Substitutions in a nanobody against a PIN-like domain protein

The target is a PIN-like domain-containing protein from Verrucomicrobiota.

Target sequence: MTKNNYIFVDFESVQDIDLTLIEGRPVKVFLFIGEQQNKMSVELLMQVHRFHDQVQLIKLQCTGKNALDFVLAHHTGLQAAADPDGFFHILSRDKGFAALVAHLKDRNIWAARTEVFAEIPALMDVRKLTLTERLERVKLRLSTMKQTDNDGRPKKRTTLRTVIHSVFHKLLSDAEVEAVMDGLKQRRWIDFADEKVAYQF

Starting nanobody, numbered sequentially rather than by an antibody scheme: QVQLQESGGGLVQAGGSLRLSCAASGTISDFVVSGWYRQAPGKQREWVAGIIGEEYIDYADFVKGRFTISRDNAKNTVFLQMNSLKPEDTAVYYCNRGGFEGGELSYPWGKGTQVTVSS

All structures and outcomes here are computed predictions, not laboratory measurements.

1. Binder D58 rests against target M46, and binder Y107 against target H52. How does D58E+Y107F compare with the starting design, the first reference? Prediction: It ranks about level, and the reference stays. E58 keeps the M46 contact, while F107 adds target V48 and H49. More contact need not mean a better design.

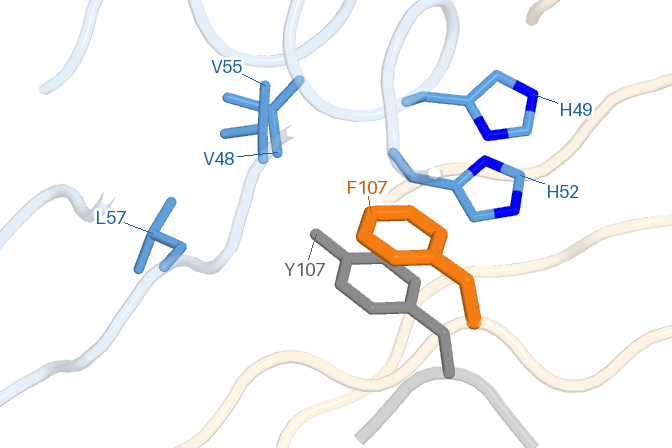
Y107F near target V48, H49 and H52, with the old side chain gray, the new one orange and target residues blue. These views use one predicted model apiece and draw its polar contacts as dashes; only those that persist from model to model count as bonds in the text.

2. Binder V33 in CDR1 meets target M46 and H49. In CDR3, G99 has no steady partner, G102 grazes target Q61 and Y107 meets target H52. What does V33I+G99V+G102R+Y107F do? Prediction: It ranks higher and becomes the reference. I33 also reaches target L45, F107 again adds V48 and H49, and binder W47 and N96 gain hydrogen bonds to target H49. V99 and R102 gain no contacts. Isoleucine's extra carbon may fit the hydrophobic helix face better, but no substitution can be credited alone.

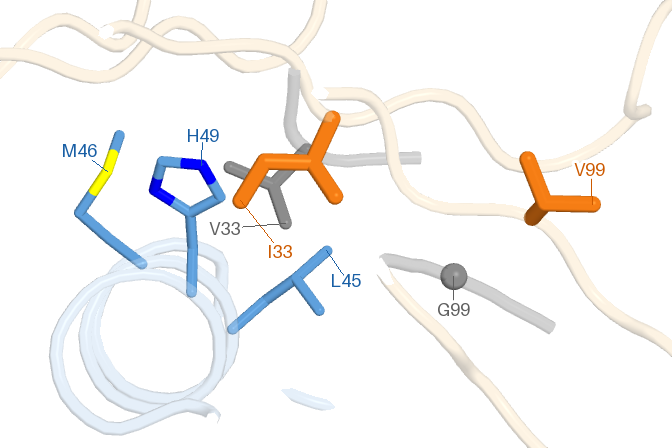
V33I and G99V, shown with target L45, M46 and H49.

3. Binder I52 in CDR2 covers target V42, L45 and M46, and binder N96 hydrogen-bonds to target H49. How does I52L+N96H fare? Prediction: It ranks far lower, with no reliable placement on the target. Leucine's different branching or histidine's bulk may spoil the fit.

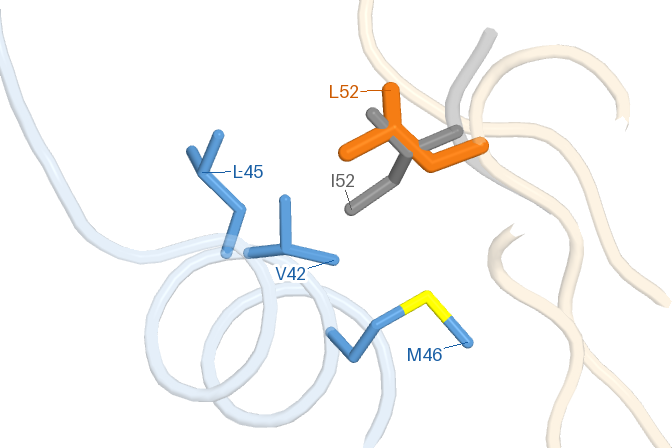
I52L beside target V42, L45 and M46.

4. In CDR3, F100 lies against target L57, while S106 has no steady partner. What follows from F100W+S106R? Prediction: The mutant outperforms the reference in silico and replaces it. W100 touches both L57 and K59 on the target strand, and the binder's G103 backbone gains a hydrogen bond to target Q61. R106 makes no steady contact, so the larger ring is the likelier contributor, though it is not tested alone.

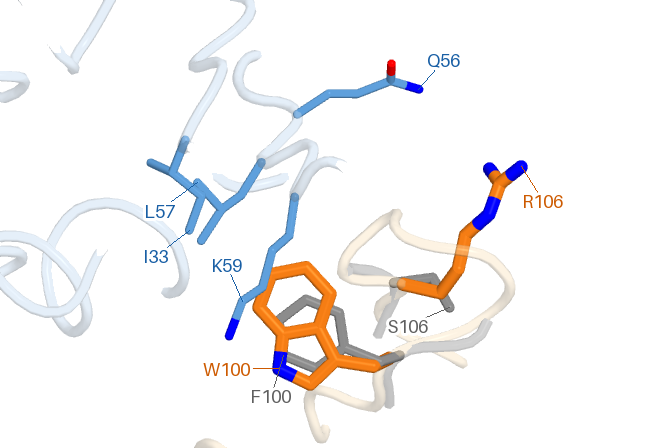
F100W and S106R, shown with target L57 and K59.

5. Binder I33 contacts target M46 and H49, G50 brushes both, and I51 brushes M46. Binder F107 spans target V48, H49 and H52. Where does I33N+G50S+I51M+F107W rank? Prediction: Far lower, without a dependable pose. Polar asparagine may suit the hydrophobic patch poorly, and serine or tryptophan could crowd it.

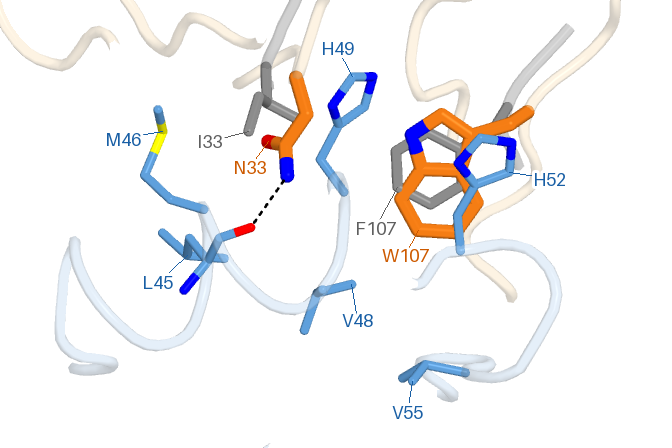
F107W and I33N near target M46, V48, H49 and H52.

6. Binder G35 grazes target H49, and G50 grazes M46 and H49. Binder N96 hydrogen-bonds to target H49 and H52, and the G103 backbone to target K59 and Q61. What happens with G35P+G50E+N96H+G103D? Prediction: It underperforms heavily in silico. H96 touches H49 without asparagine's hydrogen bonds, and binder Y37 loses its bonds to the backbone of target H49 and R50. D103 keeps the K59 bond, so disruption around H49 seems the main cost.

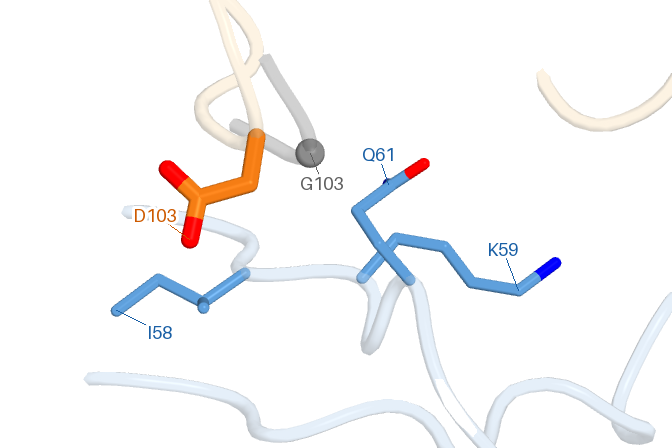
G103D beside target I58, K59 and Q61.

7. Binder I33 sits on target M46 and H49, a patch that binder G35, G50 and I57 only skim. How does I33R+G35S+G50T+I57V compare? Prediction: It ranks much lower, and no trustworthy complex emerges. Burying arginine's charge while enlarging both glycines may be more than this surface accommodates.

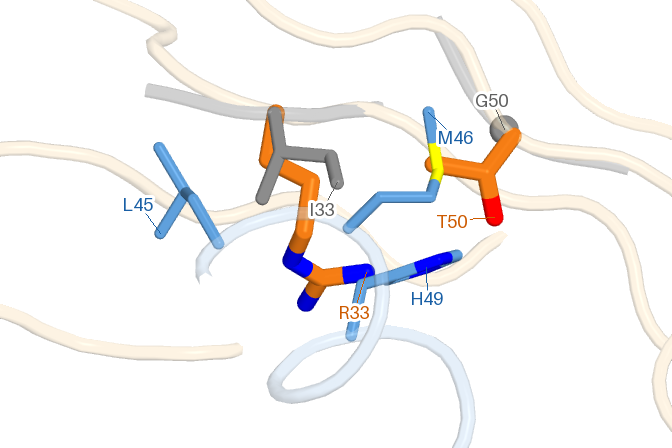
I33R and G50T laid onto the reference pose, with target L45, M46 and H49.

8. In CDR2, E55 has no steady partner and D58 touches target M46. What is the effect of E55S+D58E? Prediction: The ranking is essentially unchanged, and the reference stays. S55 remains unengaged and E58 keeps the contact, suggesting that either acidic side chain serves at 58.

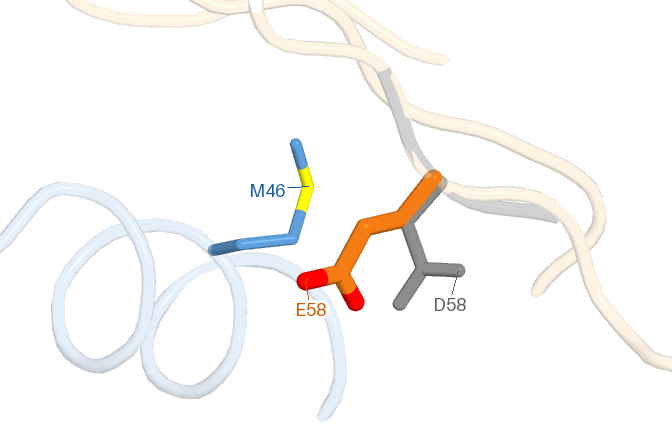
D58E beside target M46.

9. Binder V32 leans on target L45, and binder I57 skims target M46. Where does V32G+I57L land? Prediction: About even with the reference, which is kept. G32 gives up the L45 contact and L57 still only skims M46, so the valine's contact appears dispensable.

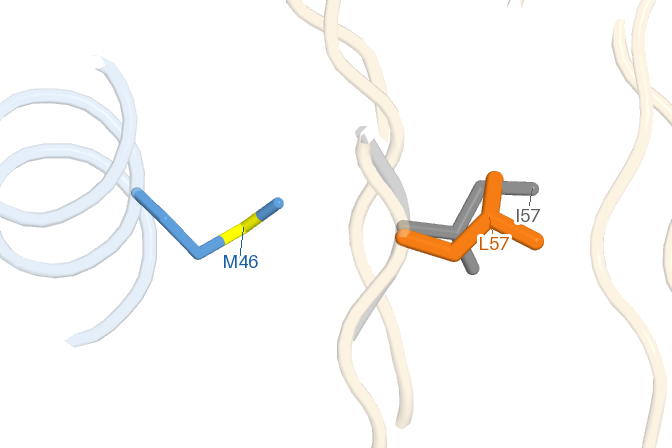
I57L near target M46.

10. Binder I33 touches target M46 and H49, and I51 grazes M46. Binder N96 bonds to target H49 and H52, while F107 covers those two and V48. What comes of I33Y+I51V+N96T+F107S? Prediction: The mutant ranks far lower. Y33 loses M46, T96 loses the hydrogen bonds, and S107 holds only H52. Thinner packing and lost polar contacts probably both matter.

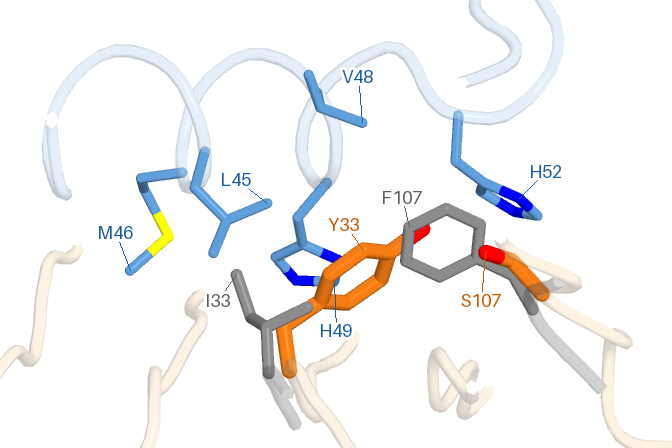
I33Y and F107S with target M46, V48, H49 and H52.

11. Binder I33 lies against target M46 and H49, whereas binder R106 has no steady contact. How does I33W+R106Y perform? Prediction: It underperforms by a wide margin in silico and cannot be placed with confidence. Tryptophan may be too large for position 33, although an effect of Y106 is not excluded.

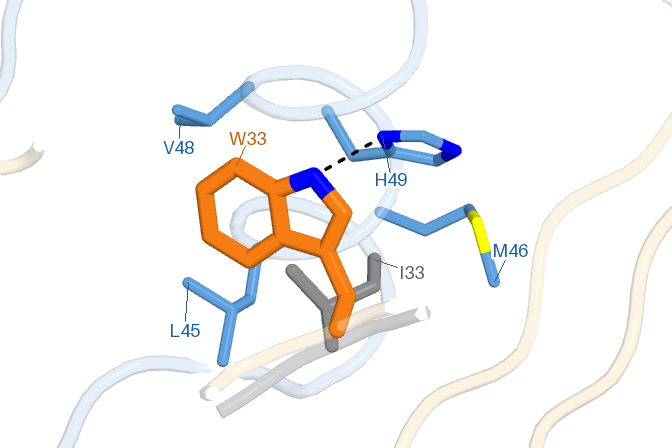
I33W near target L45, M46, V48 and H49.

12. The binder's G103 backbone bonds to target K59 and Q61, and its F107 ring covers target V48, H49 and H52. What does G103L+F107N change? Prediction: It ranks much lower. L103 keeps the K59 bond but merely rests against Q61, N107 retains only H52, and binder W47 loses its bond to H49. Removing the ring is a plausible cause, as with F107S, though leucine could also strain the loop.

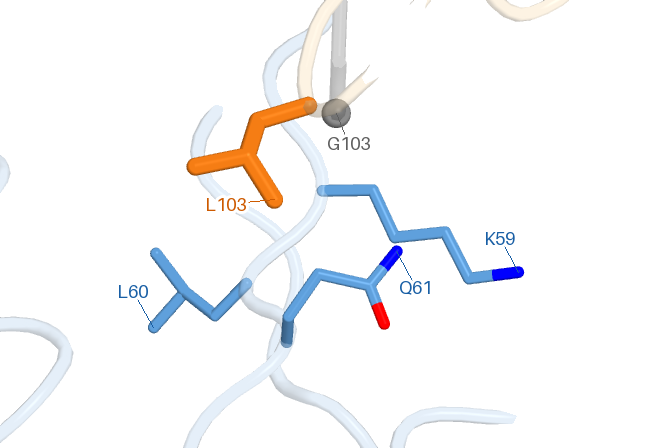
G103L beside target K59, L60 and Q61.

13. In CDR1, I33 contacts target M46 and H49, and G35 just reaches H49. How does I33M+G35L rank? Prediction: Lower than the reference. M33 trades M46 for target L45, and L35 presses on H49. Binder Y37 loses its bonds to the target backbone and its contact with H52, as in the mutant carrying G35P. A side chain at 35 may push the helix away from Y37.

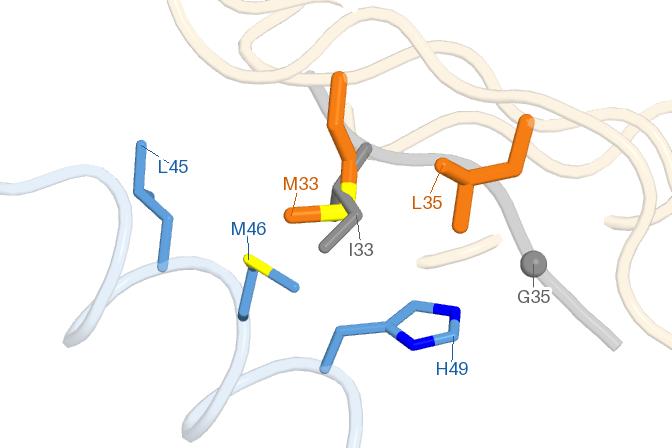
I33M and G35L with target L45, M46 and H49.

14. Binder G35 lightly touches target H49, and binder R106 lacks a steady partner. What about G35N+R106T? Prediction: It ranks far lower, with no convincing pose. Position 106 accepts both serine and arginine, which suggests that filling the space at 35 is the greater problem.

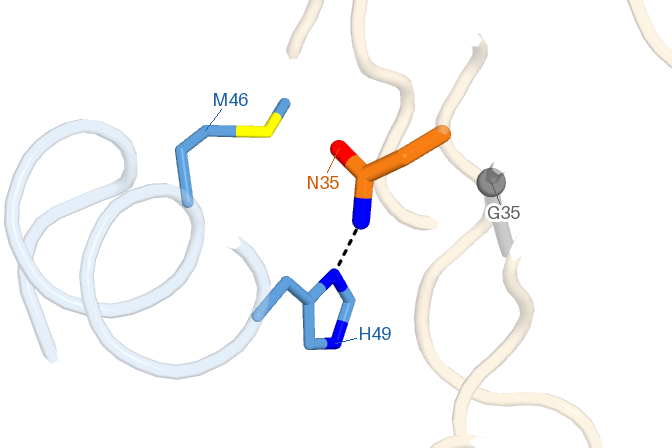
G35N near target M46 and H49.

15. Binder G35 brushes target H49, while Y56 in CDR2 covers target V42, E43 and M46. What results from G35A+Y56V? Prediction: The mutant underperforms severely in silico, and its placement is uncertain. Even a methyl group at 35 may intrude, or valine may fail to replace the ring's broad contact. The pair does not separate these explanations.

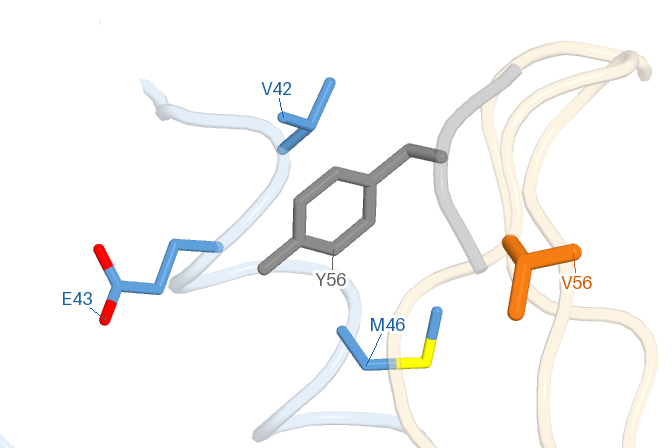
Y56V laid onto the reference pose, with target V42, E43 and M46.

The best design is mutant 4, carrying V33I+G99V+F100W+G102R+S106R+Y107F. It ranks higher than the start, and its predicted interface is moderately confident.

Final sequence: QVQLQESGGGLVQAGGSLRLSCAASGTISDFVISGWYRQAPGKQREWVAGIIGEEYIDYADFVKGRFTISRDNAKNTVFLQMNSLKPEDTAVYYCNRGVWERGELRFPWGKGTQVTVSS

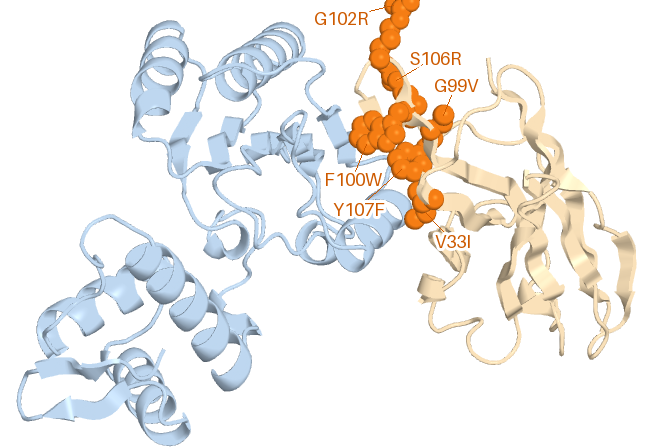
The final complex, with the target pale blue, the binder pale orange and side chains that differ from the start as orange spheres.

The predictions favor a binder that covers the target's helical face from V42 to R50, along with neighboring H52. Binder I33 and I52 supply medium-sized hydrophobic side chains, Y56 and F107 supply aromatic rings, and Y37, W47 and N96 hydrogen-bond around target H49. Along the target strand, they favor a large aromatic at binder position 100, with the backbones of binder G103 and L105 pairing with target K59 and L57. Binder positions 32, 55, 57 and 58 tolerate the substitutions tried.

The predictions disfavor replacing binder glycines 35, 50 and 103, placing a polar, charged or aromatic residue at 33, exchanging N96, or removing the rings at 56 and 107. Every mutant combines substitutions, so each of these single-position preferences remains an inference.